Exploring a nanobody interface with a Moraxella Fis-like protein

The target is a putative Fis-like DNA-binding protein from Moraxella: MMTPTPPIQETTPLHDEVKKAVESYLMHLNGENTTSMYEIFLHEFEKPLLVAVMKHTRNNQSKAAQMLGLNRGTLRTKLKTHGLL

The starting nanobody, numbered sequentially along its chain, is: QVQLQESGGGLVQAGGSLRLSCAASGRTTSLAYMGWYRQAPGKEREFVATIGFFGSTDYADSVKGRFTISRDNAKNTVYLQMNSLKPEDTAVYYCAAQRYPPEGGPYYDLSGVAYWGQGTQVTVSS

Predicted structure:
Amino acid sequence: MMTPTPPIQETTPLHDEVKKAVESYLMHLNGENTTSMYEIFLHEFEKPLLVAVMKHTRNNQSKAAQMLGLNRGTLRTKLKTHGLL
Amino acid sequence: QVQLQESGGGLVQAGGSLRLSCAASGRTTSLAYMGWYRQAPGKEREFVATIGFFGSTDYADSVKGRFTISRDNAKNTVYLQMNSLKPEDTAVYYCAAQRYPPEGGPYYDLSGVAYWGQGTQVTVSS
């Protein structure tokens, strides 16, 4: 058996990637005031999280809510916000 | 405080392609999410595509697979590559910008758009 190509095991630490994204955005703003950063970054994080969990559960909202630690109503609101319903 | 200028519209035969551009100027904080909407004669303005500063995208079902949105953050410019055009794509295409993420659903809510361009006409003949 040929050795399989090792999977890329090292992931960049998530907190480092968030830090890079924040610093890049602040640099792009170039000193402009902002009041929207929390919502922008929450959106960018939430959408892929919801997509991945919904795919894992084969669109079972009840199971996805359980995995995420959300009640079903909260999950449905977030799915609607992200255009996933 | 933001101005959006579209270009690239025109007349094209069905099956053809066009590339729209939208150059933005003004406050950068208002350009976190940019996108395209369109309005055919006698119809309401409808969502086409959106792209965030970090490259997240979404598309109306009617254009998925045919249209591609992209952005160049250094130039504050967003692009819409439109392929396999159909007569039903005939509309005025409006560039849009907003500070906050668009709220989703099958029909993106227009109330979140803070700035609109003047529009560029796209006409697809059969």
């Amino acid at each position: 058996m040929m050795t399989p190509t090792p999977p890329i095991q090292e992931t960049t630490p998530l907190h480092d990637e968030v830090k890079k994204a924040v610093e890049s955005y602040l640099m792009h703003l170039n000193g402009e005031n902002t009041t929207s950063m929390y919502e922008i970054f929450l959106h960018e994080f939430e959408k892929p999280l919801l997509v991945a969990v919904m795919k894992h559960t084969r669109n079972n909202q009840s199971k996805a809510a359980q995995m995420l630690g959300l009640n079903r109503g909260t999950l449905r609101t977030k799915l609607k916000t992200h255009g996933l319903l | 405080q933001v101005q959006l200028q579209e270009s690239g519209g025109g007349l094209v035969q069905a099956g053809g392609s066009l590339r729209l551009s939208c150059a933005a100027s003004g406050r950068t904080t208002s350009l976190a999410y940019m996108g395209w909407y369109r309005q055919a004669p006698g119809k309401e303005r409808e969502f086409v595509a959106t792209i965030g500063f970090f490259g997240s995208t979404d598309y109306a079902d009617s254009v998925k697979g045919r249209f591609t949105i992209s952005r160049d953050n250094a130039k504050n410019t967003v692009y819409l590559q439109m392929n396999s055009l159909k007569p039903e794509d005939t509309a005025v295409y409006y560039c849009a910008a907003q500070r906050y993420p668009p709220e989703g659903g099958p029909y993106y809510d227009l109330s979140g758009v803070a700035y609109w361009g003047q529009g560029t006409q796209v006409t697809v003949s059969s």

All structures and effects on binding are computed by a model, not measured.

Problem: Binder Phe53 rests against target Tyr25 and His28, Tyr100 against target Ser36 and Glu39, and Pro102 grazes target His43 and Thr81. What do Phe53→Ala, Tyr100→Thr and Pro102→Leu do?

Solution: Predicted affinity is about unchanged, and the starting design remains the parent, the best so far. Ala53 loses target His28 but gains a backbone hydrogen bond to target Glu44, perhaps in compensation. Thr100 and Leu102 make only faint contact.

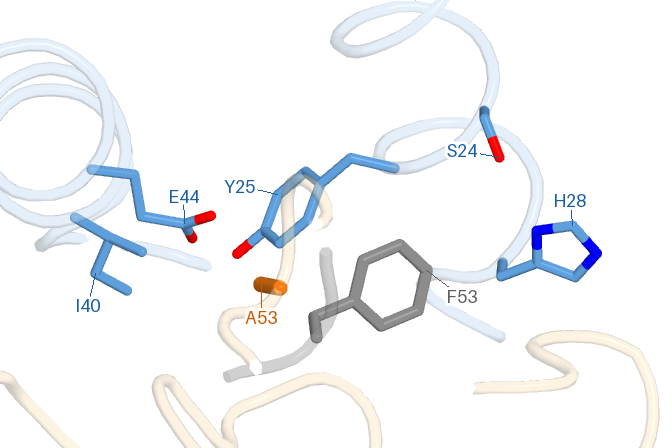
Phe53→Ala near target Tyr25, His28 and Glu44, with the old side chain gray, the new orange and target residues blue. Only one of the repeated predictions is pictured each time, with dashes for its possible hydrogen bonds; only those that persist from model to model count as bonds in the text.

Problem: Binder Ser56 hydrogen-bonds to target Glu44, Asp58 brushes target Lys47, and Tyr107 has no lasting contact. What follows from Ser56→Thr, Asp58→Trp and Tyr107→Val?

Solution: Predicted affinity increases, and this mutant becomes the parent. Thr56 adds packing and hydrogen bonds at target Glu44, Trp58 lies against target His43, Lys47 and His82, and Val107 bonds backbone to backbone with target Thr81. Burying more surface probably helps, though no replacement can be credited alone.

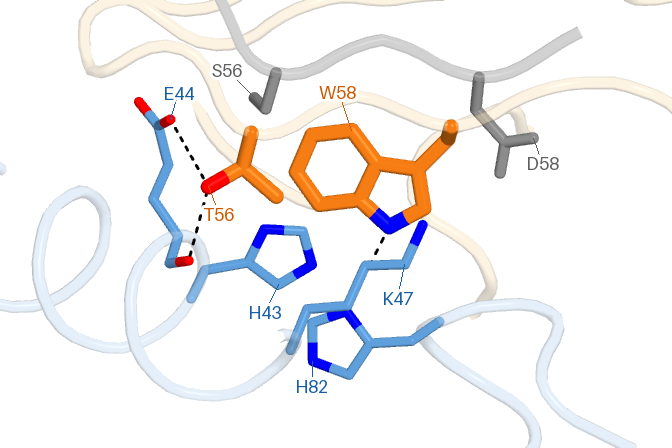
Ser56→Thr and Asp58→Trp near target His43, Glu44, Lys47 and His82.

Problem: Binder Thr56 and Trp58 now cover target His43, Glu44, Lys47 and His82. What if Thr56→Ser and Trp58→Asp restore the original pair?

Solution: The mutant scores below the parent. Asp58 forms a salt bridge with target Lys47, but the ring's packing and the binder's backbone bonds to target Glu44 disappear. The charge pair seems a poor substitute for that close fit.

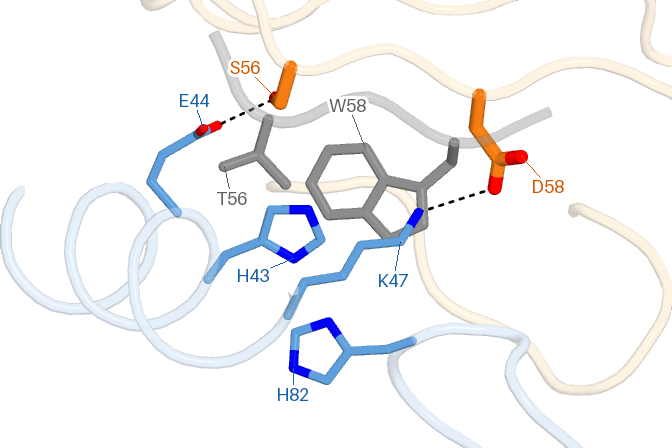
Thr56→Ser and Trp58→Asp near target Glu44, Lys47 and His82.

Problem: Binder Gly52 skims target Glu44, Phe54 nestles among target Ala21, Tyr25, Ile40 and Phe41, and Val107 meets target His43 and Thr81. How do Gly52→Arg, Phe54→His and Val107→Asn fare?

Solution: Predicted affinity decreases sharply. The model finds no reliable pose, so crowding at position 52 and a polar ring in a greasy pocket are only possible explanations.

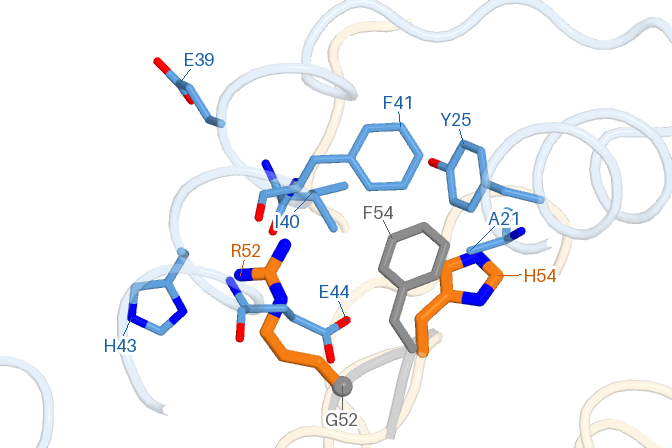
Phe54→His and Gly52→Arg, overlaid on the parent's pose, near target Tyr25, Phe41 and Glu44.

Problem: Binder Tyr33 hydrogen-bonds to target His43, while Gly52 lies beside target Glu44. What comes of Tyr33→Met with Gly52→Val?

Solution: This mutant is far less likely to bind, by the model, and its placement is uncertain. Like the previous mutant, it replaces Gly52, suggesting little room for a side chain there.

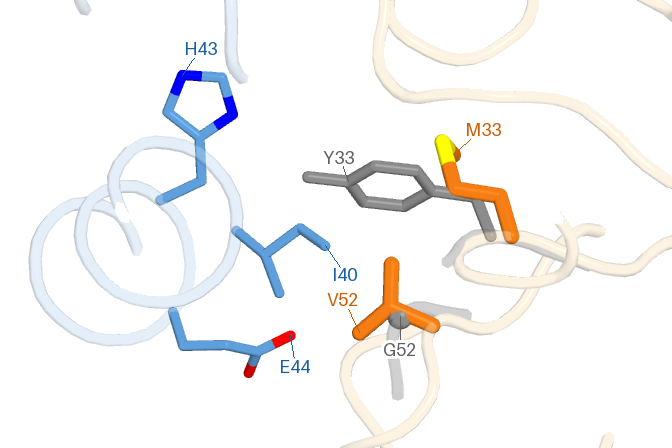
Tyr33→Met and Gly52→Val near target Ile40, His43 and Glu44.

Problem: Binder Phe53 contacts target Tyr25 and His28, and Thr56 engages target Glu44 and Lys47. What is the effect of Phe53→Thr and Thr56→Ala?

Solution: The pair is predicted to be very harmful. Thr53 loses target His28, while Ala56 loses target Lys47 and some hydrogen bonding to target Glu44. Since an earlier mutant tolerates Ala53, the missing Thr56 hydroxyl is the likelier cause.

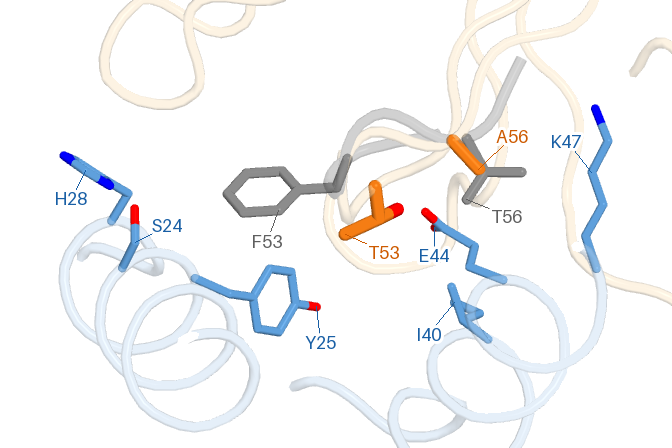
Phe53→Thr and Thr56→Ala near target Tyr25, His28, Glu44 and Lys47.

Problem: Binder Ala32 sits against target Ile40, and Gly105 grazes target Thr81. What happens with Ala32→Glu and Gly105→Thr?

Solution: The mutant is predicted to bind more tightly and becomes the parent. Binder Glu32 keeps the Ile40 contact and hydrogen-bonds to target Tyr25, whose hydroxyl plausibly suits a carboxylate. Thr105 still makes little contact, but its neighbours gain contacts with target Thr77 and Thr81, so either replacement may contribute.

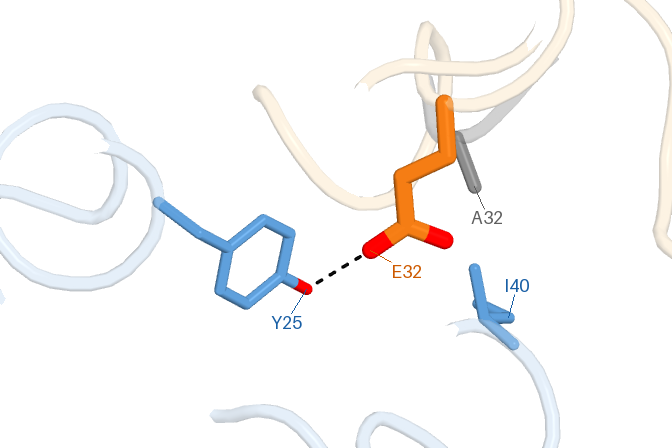
Ala32→Glu near target Tyr25 and Ile40.

Problem: Binder Phe54 occupies the pocket around target Ala21, Tyr25, Phe41 and Phe45, and Pro101 leans on target His43. What do Phe54→Tyr and Pro101→Asn do?

Solution: The mutant scores far below the parent, with no dependable pose. The pocket may not accommodate a hydroxyl, or the binder's CDR3 loop may need proline's rigidity.

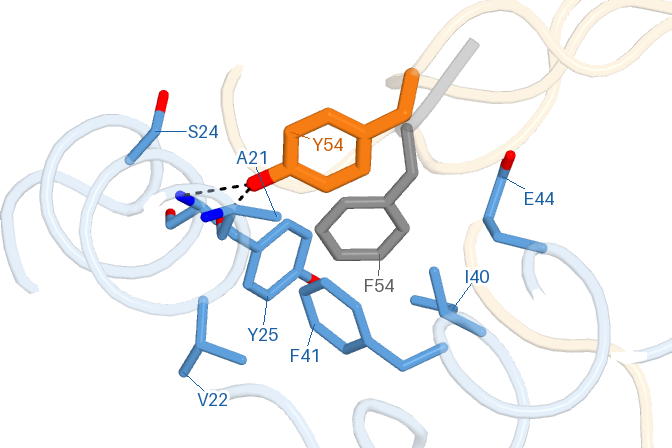
Phe54→Tyr near target Ala21, Tyr25 and Phe41.

Problem: Binder Gly52 borders target Glu44, Phe53 touches target Tyr25 and His28, and Tyr100 covers target Glu39, Ile40 and His43. What about Gly52→Met, Phe53→Met and Tyr100→Asn?

Solution: Predicted affinity decreases greatly. Met52 gains packing against target His43 and Glu44, but Met53 loses target His28 and Asn100 scarcely reaches its partners. Lost aromatic surface and added bulk at position 52 could both be responsible.

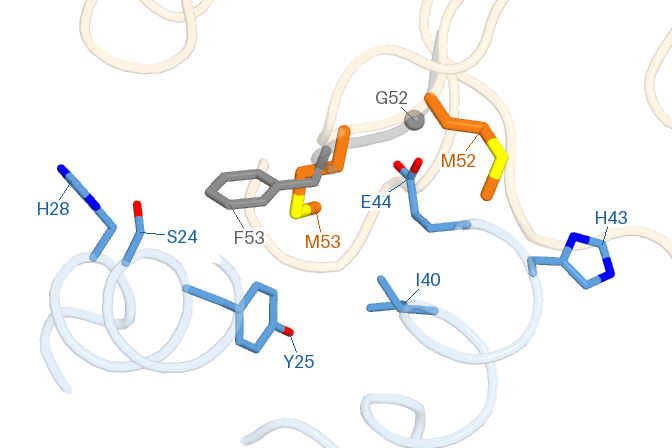
Phe53→Met and Gly52→Met near target Tyr25, His28, His43 and Glu44.

Problem: Binder Trp58 spans target His43, Lys47 and His82, while Tyr108 brushes target Gly83. How do Trp58→Tyr and Tyr108→Arg compare?

Solution: The mutant is predicted to bind more weakly. Tyr58 keeps target Lys47 and His82 but misses His43, and Arg108 finds no stable partner. Tryptophan's larger ring system may be needed to cover this patch.

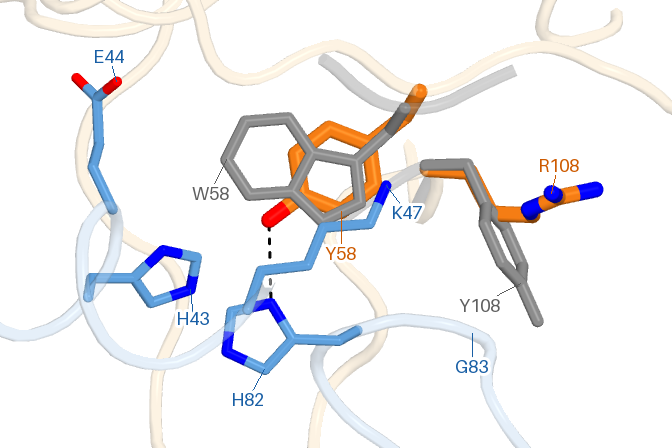
Trp58→Tyr and Tyr108→Arg near target His43, Lys47, His82 and Gly83.

Problem: Binder Thr56 and Trp58 still engage target His43, Glu44, Lys47 and His82. What do Thr56→Ser and Trp58→Asp do now that the parent carries Glu32 and Thr105?

Solution: Predicted affinity decreases steeply. Asp58 again pairs with target Lys47, and Ser56 retains only part of the bonding to target Glu44. The newer replacements apparently cannot make up for this loss.

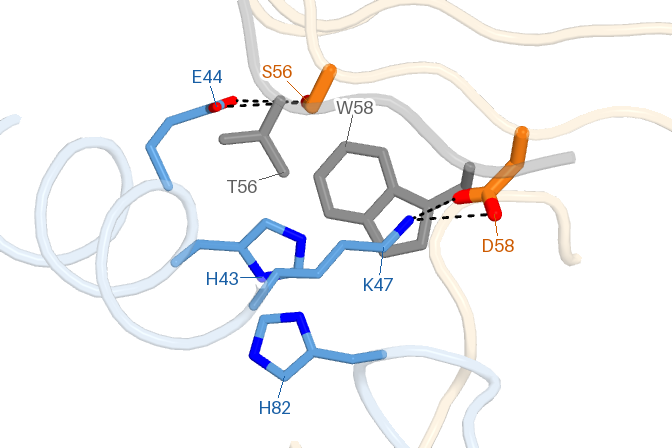
Trp58→Asp and Thr56→Ser near target His43, Glu44 and Lys47.

Problem: Binder Glu32 hydrogen-bonds to target Tyr25, while Glu103 touches target Thr77 and forms a salt bridge with target Lys78. What results from Glu32→Gln and Glu103→Leu?

Solution: Together they are predicted to be harmful. Gln32 preserves the old contacts, whereas Leu103 loses its hold on the target. This points to the salt bridge, without proving it responsible.

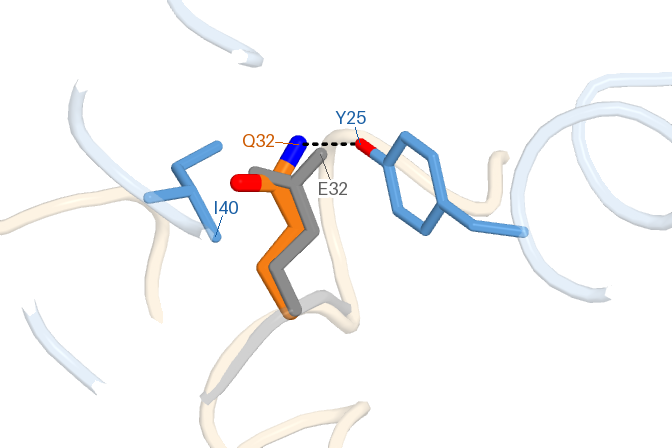
Binder Glu32→Gln near target Tyr25 and Ile40.

Problem: Binder Phe54 sits among target Ala21, Tyr25, Phe41 and Phe45, and Pro106 skims target Lys80 and Thr81. How do Phe54→Lys and Pro106→Tyr fare?

Solution: By the model, binding is much less likely, and no clear pose emerges. Burying a charge in a hydrophobic pocket is probably costly, although Tyr106 may also contribute.

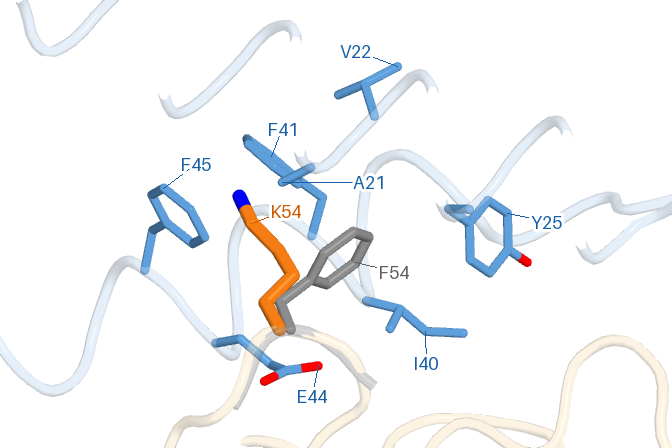
Phe54→Lys, overlaid on the parent's pose, near target Ala21, Tyr25, Phe41 and Phe45.

Problem: Binder Thr56 bonds to target Glu44, and Trp58 rests on target His43, Lys47 and His82. What if Thr56→Ser comes with Trp58→Asn?

Solution: This mutant scores below the parent. Ser56 and Asn58 hydrogen-bond to target Glu44 and Lys47 respectively, but both lose their packing. Polar contacts alone appear insufficient here.

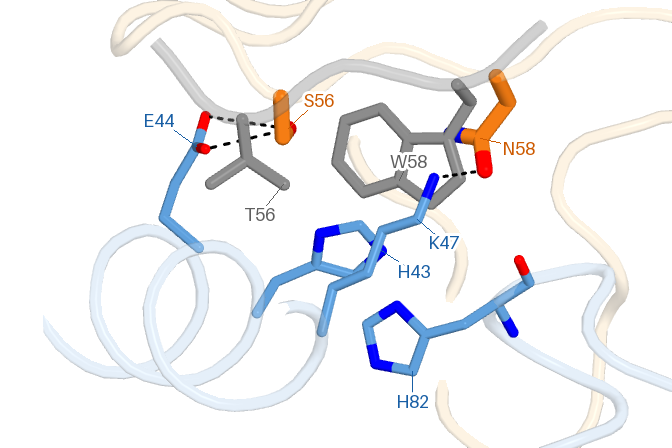
Trp58→Asn and Thr56→Ser near target Glu44, Lys47 and His82.

Problem: Binder Tyr33 contacts target Ile40, His43 and Glu44, and the Gly55 backbone bonds to that same glutamate. What follows from Tyr33→Trp and Gly55→Val?

Solution: The mutant is predicted to bind far more weakly. Trp33 only grazes target Glu44, and Val55 loses the backbone bond. Valine may distort a turn that needs glycine's flexibility, or tryptophan may be too bulky.

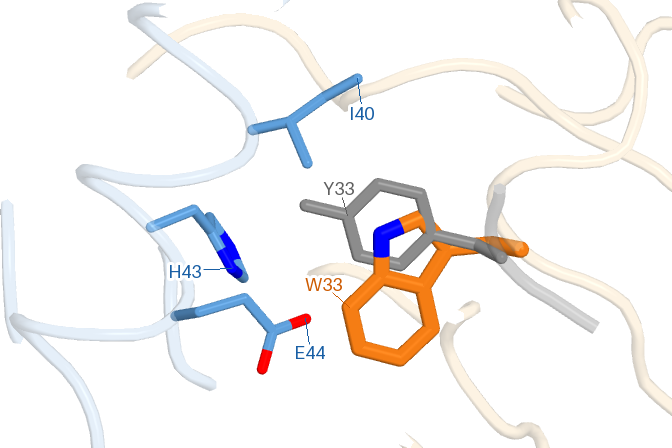
Tyr33→Trp near target Ile40, His43 and Glu44.

Problem: Binder Phe53 lies against target Tyr25 and His28, while Pro106 lightly touches target Lys80 and Thr81. What do Phe53→Val and Pro106→Leu change?

Solution: Predicted affinity decreases. Val53 misses target His28, binder Glu32 loses its bond to target Tyr25, and Leu106 stays peripheral. The phenyl ring may help support neighbouring contacts in this parent.

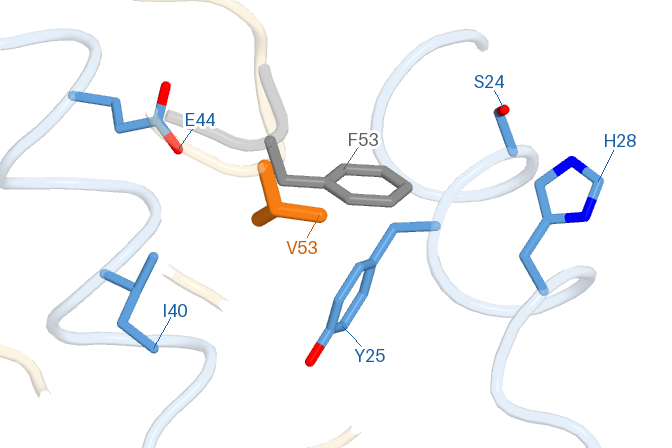
Phe53→Val near target Tyr25, His28 and Glu44.

Problem: Binder Tyr33 touches target Ile40, His43 and Glu44, hydrogen-bonding to the histidine, while Gly112 has no regular partner. What comes of Tyr33→Lys and Gly112→Leu?

Solution: The pair is predicted to be helpful and is kept. Lys33 only brushes target His43 and Leu112 makes no lasting contact, so their own contacts do not explain the gain. Binder Tyr100 now packs and hydrogen-bonds with target Glu44, perhaps using space the old ring vacates.

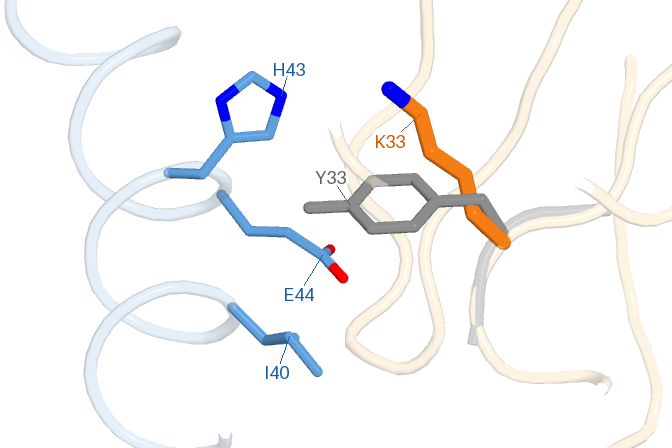
Tyr33→Lys near target Ile40, His43 and Glu44.

The best design carries Ala32→Glu, Tyr33→Lys, Ser56→Thr, Asp58→Trp, Gly105→Thr, Tyr107→Val and Gly112→Leu. It scores far above the start, with a confidently modelled interface.

Its sequence is: QVQLQESGGGLVQAGGSLRLSCAASGRTTSLEKMGWYRQAPGKEREFVATIGFFGTTWYADSVKGRFTISRDNAKNTVYLQMNSLKPEDTAVYYCAAQRYPPEGTPVYDLSLVAYWGQGTQVTVSS

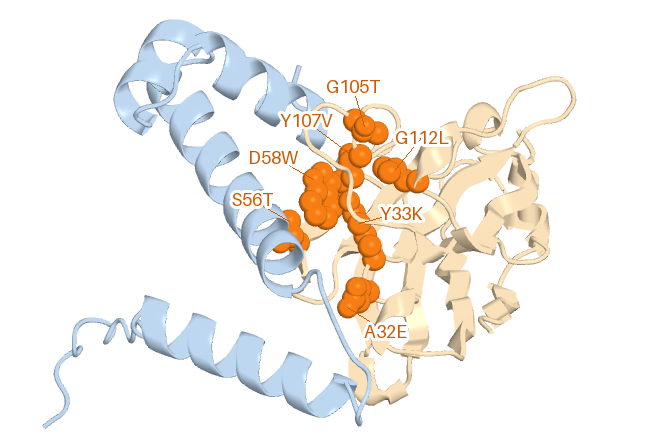
The final complex, with the target pale blue, the binder pale orange and side chains that differ from the start as orange spheres.

Against this target, the predictions favor a binder anchored by its CDR2 loop. Phe54 fills the hydrophobic pocket, Thr56 and the backbone of residues 53 to 55 hydrogen-bond to target Glu44, and the broad ring of Trp58 covers target His43, Lys47 and His82. Around that core, they favor a hydrogen-bonding side chain at binder position 32 for target Tyr25, an acid at 103 for target Lys78, and CDR3 backbone bonds to target Thr81. Aromatic rings at binder positions 53 and 100 appear useful in the later parents, whereas position 33 does not need one.

The predictions disfavor polar or charged replacements for binder Phe54, smaller residues at 56 and 58, and bulky replacements for Gly52 or Gly55. Because every mutant combines replacements, each of these preferences remains an inference.